# Substitutions in a nanobody designed against a putative pterin-4-alpha-carbinolamine dehydratase

The target, a putative bacterial pterin-4-alpha-carbinolamine dehydratase: MGTLDHLKCEACSVNAHRLSADEIASLMPDVPHWELIEDGTIQKLKRVFRTDNFIQSIALTNAIAEQAEKENHHPQLIVEYSSVTVIWWTHKIHGLHKNDFIMAYHTSTLYANMAG

The starting nanobody, numbered sequentially like the target: EVQLVESGGGLVQPGGSLRLSCAASGVTFSSKIMGWFRQAPGKGREFVATHLRLKSTERTNYADSVKGRFTISRDNAGNSVYLQMNSLRAEDTAVYYCLFDVPSPRPGEGPLYYWGQGTQVTVSS

Modelled complex:
């Protein structure tokens, strides 16, 4: 697969392709520091973004929210004093879709631009 | 920087066997995904085998072309993955790459997934 930085999310139905372990493995190098986790039987992508203060945590959250609305794909966000935890998965398919990797990549880019 | 190093490749006759090994330098941990992929000349990299170990899921998967002939396994203590390849065929000729996650060198950051450097397997009369 090509780079994630040019990709936009696609509409996702209940019949959309849930990624298999091999597909997940091949995509993980493109989203460094994202952790594959399991919540019950649902596989998800999780990353904790460290921030310097609560204002920065809120700023990152707002940037992610804007991108999520633009792509019509939304994460779980946990906003804390010096961190934002972001969790991507696709509810309709109870697991991971390529969209989740696209959004994880964009989330990392938003953080890098803000931190940098 | 962590490097994944494959070994065990080589030249073998059709019907023969090889055992590939892959290890991460300098780290011991429990990887969630360990995998083998391969790339033949002029083709894209293709899936061979994965071992997934998550909180409540443990599963191996194989490409149809290798089922029954190849076996993936892992060494939990040494953070190594293996591929036992039996009944080798000419079409198994490729560079084989391992992939698994290792801890980030920075505390508090999530893991990194690395491709190994590759080991050549050649099946020829």

All structures here were predicted, and every verdict on binding was computed from their interfaces rather than measured.

Round 1. We begin in the nanobody's CDR3, where G110→P left the design far less likely to bind, by the model. The glycine's backbone had made a hydrogen bond to H33, in a target loop, but with proline the nanobody could not be placed reliably. Proline restricts the backbone and lacks an amide hydrogen, either of which may have mattered. The starting design remained the template.

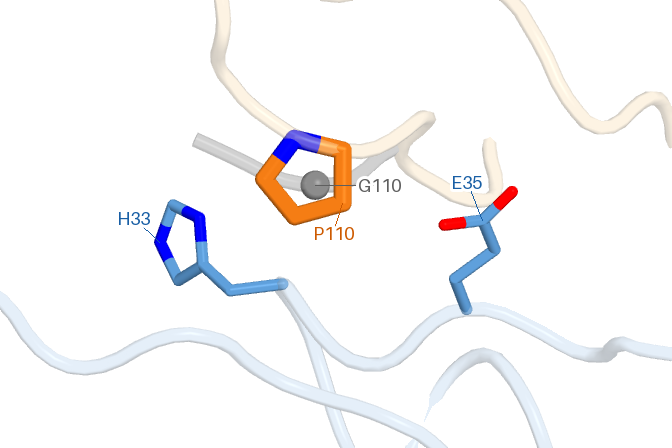
G110→P beside target H33 and E35, with the old side chain in gray, the new one in orange and target residues in blue. Here and below, any dashes link polar atoms that lie close in one sampled model; the discussion ignores those that don't recur across predictions.

Round 2. One position along, P111→R was computed to be favorable. Like proline, arginine made a backbone-to-backbone hydrogen bond with target H33 and lay against target E35. Nearby, the nanobody's E109 traded its packing against H33 for a backbone hydrogen bond, while its G110 and S56 lost their bonds to target H33 and G40, respectively. A positive side chain may suit the acidic E35, although no salt bridge appeared from the arginine. This design became the template.

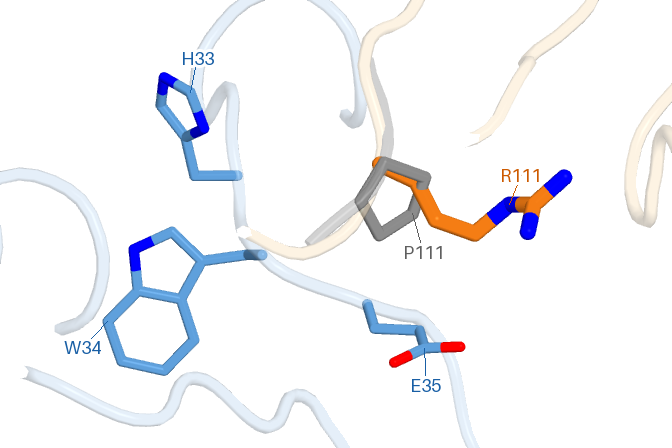
P111→R with target H33, W34 and E35.

Round 3. Y113→L, also in CDR3, was computed to be strongly unfavorable. The tyrosine had rested on M28 and P29 in a target helix and formed a hydrogen bond to the backbone of target W34. The leucine variant gave no dependable structure for the complex, so the contacts could not tell us why. Tyrosine stayed.

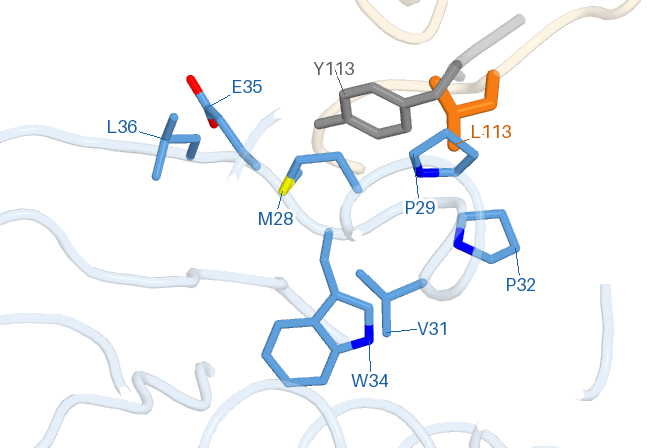
Y113→L among target M28, P29 and W34.

Round 4. In CDR2, L54→I made binding much less likely, by the model. Leucine had packed against the target's strand residues L36 and E38, whereas isoleucine found no lasting contact. The nanobody shifted, losing hydrogen bonds from K32 to target L36 and from the S56 backbone to target E38. Its N61 gained contact with target D22, but its R106 came near another positive charge, target R50. Isoleucine branches closer to the backbone, which perhaps spoiled the fit, and the template kept leucine.

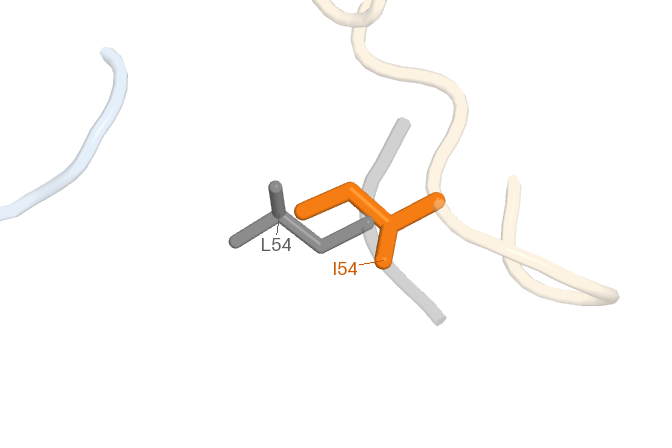
L54→I, with the old nanobody laid onto the new pose and no target residue near enough to be drawn.

Round 5. The substitution G110→Y was computed to be highly unfavorable. In this template the glycine only grazed target H33, yet with tyrosine no trustworthy binding position emerged. The loop may have needed glycine's small size or its backbone freedom, so a residue with little contact was not necessarily free to change. The template stood.

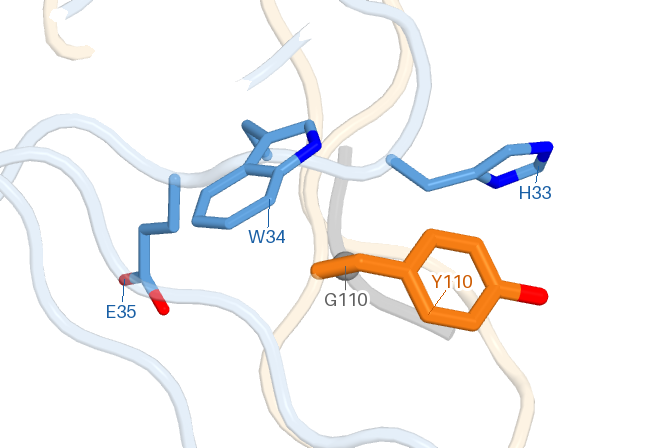
G110→Y near target H33, W34 and E35.

Round 6. With E109→D in CDR3, the nanobody was more likely to bind, by the model. Glutamate had hydrogen-bonded to target H33 through its backbone. Aspartate kept that bond, added one from its side chain and packed against the histidine too. The charge was unchanged, so the shorter side chain plausibly put the carboxylate at a better distance. The nanobody's framework residues R45 and W115 also picked up contact with target M1. The new template carried both D109 and R111.

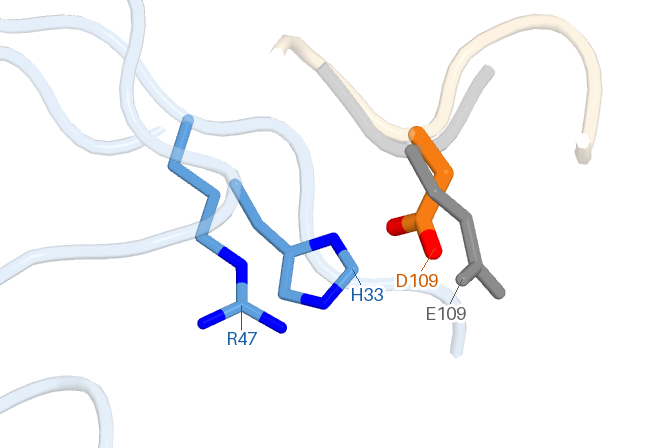
E109→D with target H33 and R47.

Round 7. Back in CDR2, T57→I was computed to be unfavorable. Threonine had hydrogen-bonded to target E38 through both backbone and side chain, while isoleucine merely leaned on it. The framework's contacts with target M1 disappeared as well. A hydrocarbon in place of a hydroxyl was probably a poor partner for a carboxylate, and threonine was retained.

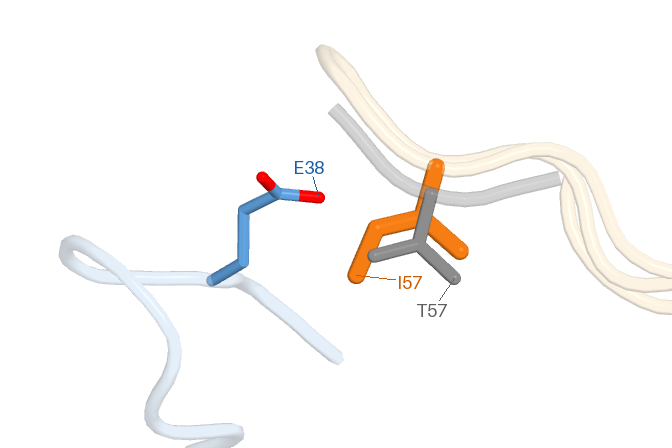
T57→I next to target E38.

Round 8. By the model, G110→N left the design far less likely to bind. Glycine had just brushed target H33 and E35, and the asparagine variant settled into no reliable pose. Asparagine is polar and fairly tolerant of unusual backbone angles, which suggested that the trouble here went beyond large or rigid side chains. The template was unchanged.

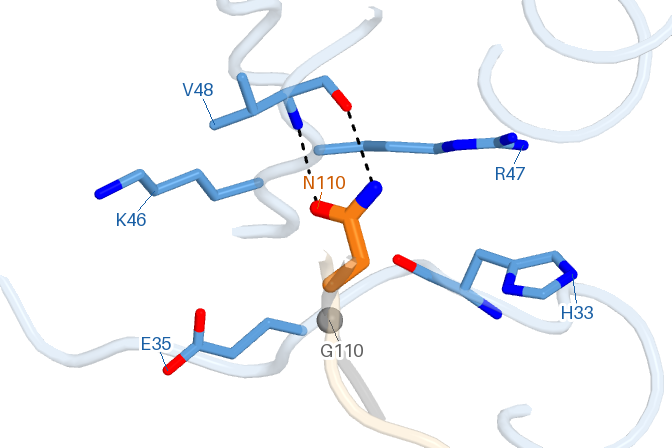
G110→N with target H33, E35 and R47.

Round 9. Y113→A was computed to be about neutral. Alanine still touched target M28 and P29, though the hydrogen bond to target W34 was gone, as were the framework's contacts with target M1. Meanwhile the nanobody's L99, L112 and W115 gained packing on target P29, P32 and S26, respectively, which may have compensated. The tyrosine's hydrogen bond thus looked dispensable, and its loss alone could not explain the leucine result. With no gain, the template kept tyrosine.

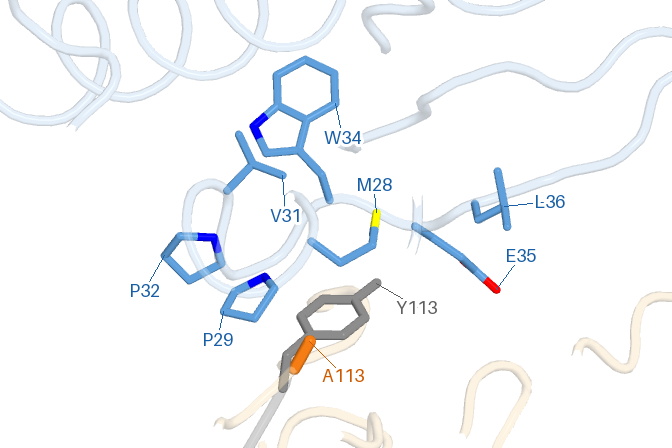
Y113→A among target M28, P29 and W34.

Round 10. At the neighboring CDR3 position, L112→A made the design much less likely to bind, by the model. Leucine had lain against target H33, but alanine made no persistent contact, and the nanobody's R45 also left target M1. A methyl group was presumably too short to cover the histidine ring. Leucine stayed in the template.

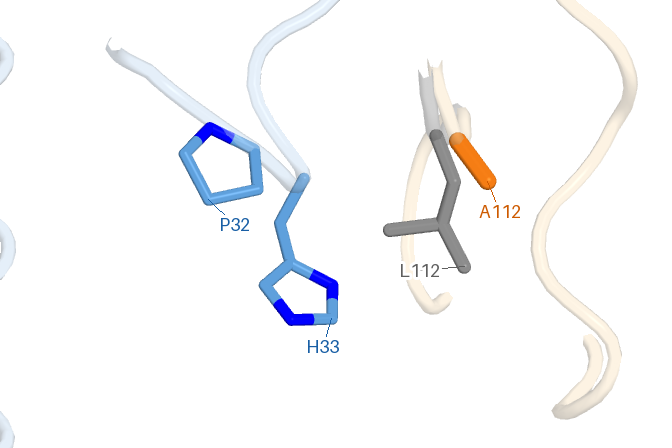
L112→A beside target P32 and H33.

Round 11. T50→H, in CDR2, was computed to be strongly unfavorable. Threonine had packed on D22 in a target helix, and histidine met target A21 instead. The nanobody's I33 and L99 lost their hold on target A25, and its R45 left target M1, although its F37, L99 and Y113 gained contacts with target A25, P29 and P32, respectively. The larger ring seemed to disturb how the helix was seated, and the substitution was dropped.

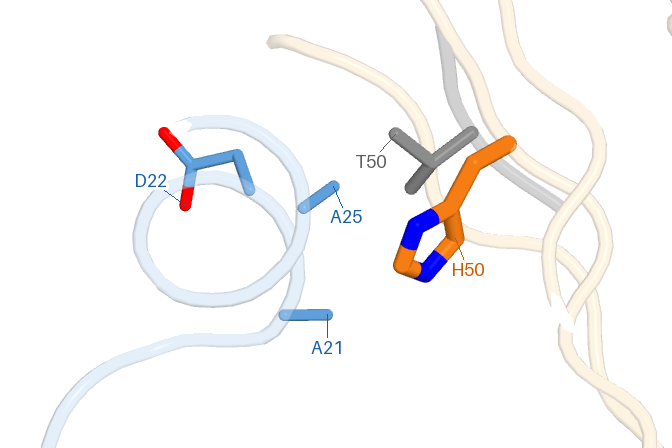
T50→H with target A21, D22 and A25.

Round 12. After T57→S, the design was about as likely to bind as the template, by the model. Serine preserved the side-chain hydrogen bond to target E38, although the backbone bonds to E38 from nanobody positions 56 and 57 were lost, along with the touch of R45 on target M1. Set beside the isoleucine result, this suggested that the hydroxyl mattered more than threonine's methyl group. The template kept threonine.

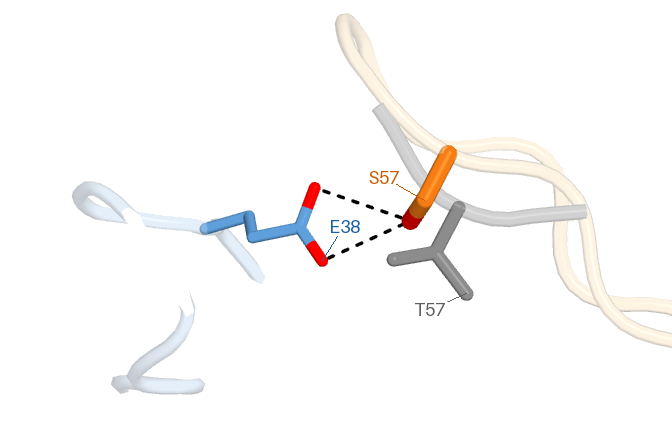
T57→S next to target E38.

Round 13. The substitution Y113→W was computed to be very unfavorable. Tryptophan still packed on target M28 and P29 but made no hydrogen bond to target W34. The nanobody also lost its contacts with target M1 and the bond from its T57 backbone to target E38. Alanine had given up the W34 and M1 contacts without penalty, so the bulkier ring may have fitted poorly, but the contacts did not fully explain this position. Tyrosine remained.

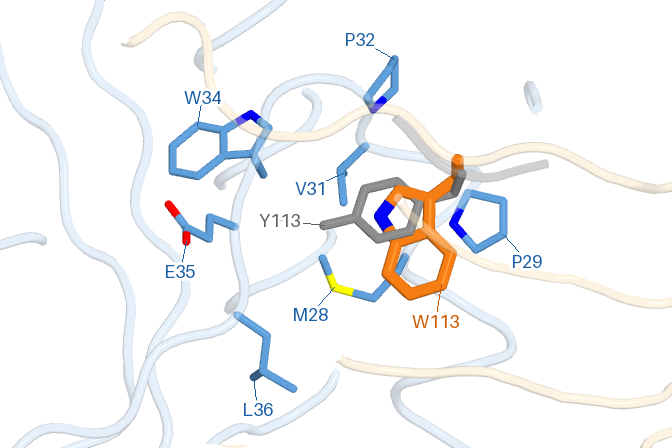
Y113→W among target M28, P29 and W34.

Round 14. G110→P, now made alongside D109 and R111, left the nanobody far less likely to bind, by the model. Glycine had only skimmed target H33 and E35, and proline again yielded no credible pose. Changing both neighbors had not made proline acceptable, consistent with a loop that needed glycine here. The template stood.

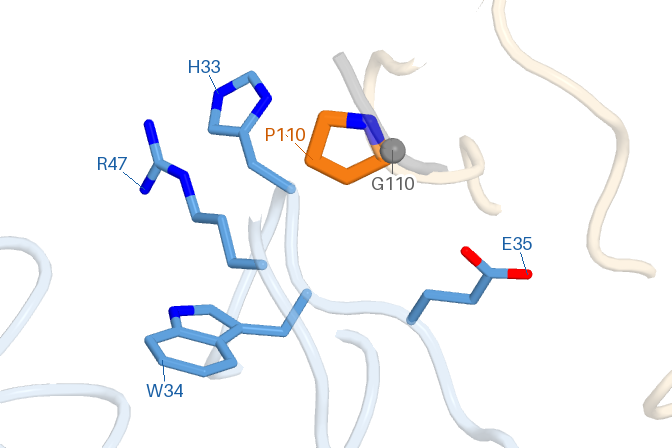
G110→P with target H33, W34, E35 and R47.

Round 15. T50→S, in CDR2, was computed to be unfavorable. Serine gave up threonine's packing on target D22 and only faintly touched target A21. The nanobody's L99 gained contact with target P29, while its R45 lost target M1. Since serine retains the hydroxyl, the missing methyl group was the likely cause, and threonine appeared to fit where both a smaller and a larger residue had not. It was kept.

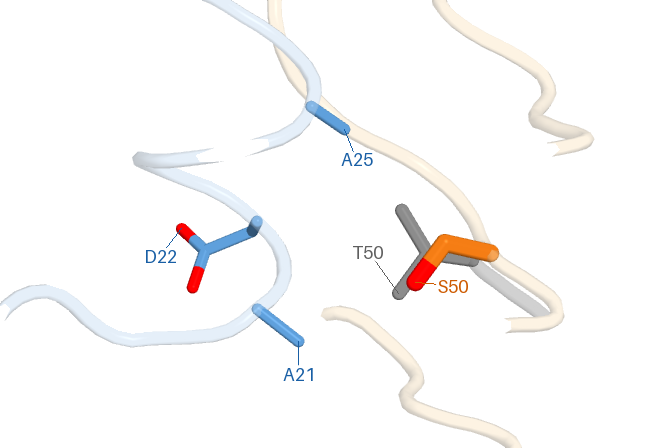
T50→S with target A21, D22 and A25.

Round 16. With D109→T in CDR3, binding was less likely, by the model. Aspartate's hydrogen bonds and packing with target H33 vanished, and the nanobody took a different pose, in which threonine bonded to the backbone of target E38. The short acidic side chain may have helped hold CDR3 at the histidine. The template kept aspartate.

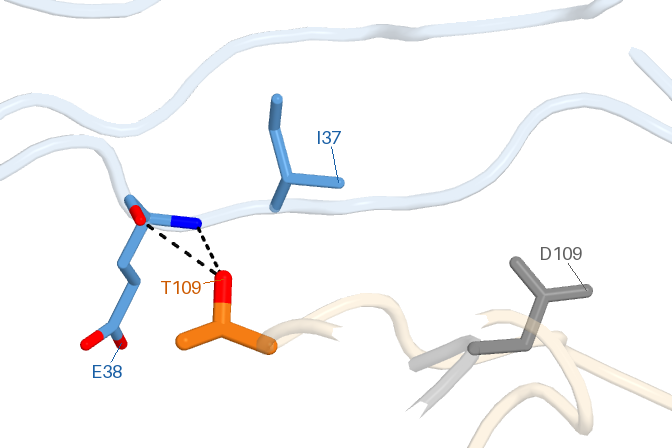
D109→T with target I37 and E38, the old nanobody laid onto the new pose.

The best design overall was the template from round 6. It carried P111→R and E109→D, had a confidently predicted interface and was more likely to bind than the starting nanobody, by the model.

Its sequence: EVQLVESGGGLVQPGGSLRLSCAASGVTFSSKIMGWFRQAPGKGREFVATHLRLKSTERTNYADSVKGRFTISRDNAGNSVYLQMNSLRAEDTAVYYCLFDVPSPRPGDGRLYYWGQGTQVTVSS

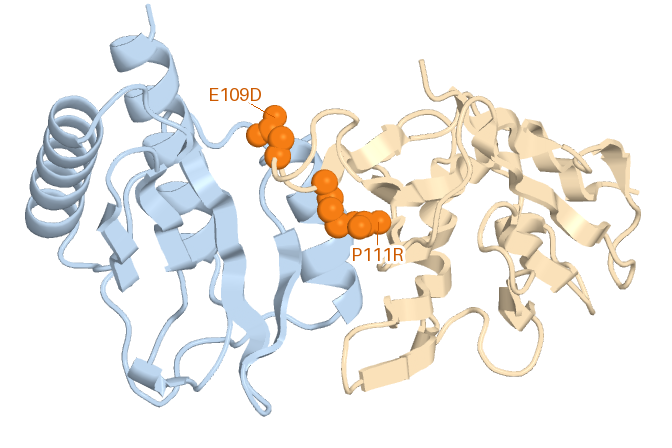
The whole final complex, with the target in pale blue, the nanobody in pale orange and the side chains that differ from the start as orange spheres.

So what did this target want from a binder? Around target H33, the predictions favored a CDR3 with a short acidic side chain at 109, glycine at 110, arginine over proline at 111 beside target E35, and leucine at 112 to cover the histidine. Along the target strand, they favored leucine at nanobody position 54 against L36 and E38, and a hydroxyl at 57 to bond with E38. On the helical surface, they favored threonine at 50 against target D22, and either tyrosine or alanine at 113 against target M28 and P29.

Other nanobody contacts were present but never tested by substitution, including the K32 salt bridge to target E35, the S56 bonds to target E38, and the packing of I33, F37, F47, L52, L99 and W115 on the helical surface. The predictions argued against proline, tyrosine or asparagine at 110, isoleucine at 54 or 57, histidine or serine at 50, threonine at 109, alanine at 112, and leucine or tryptophan at 113.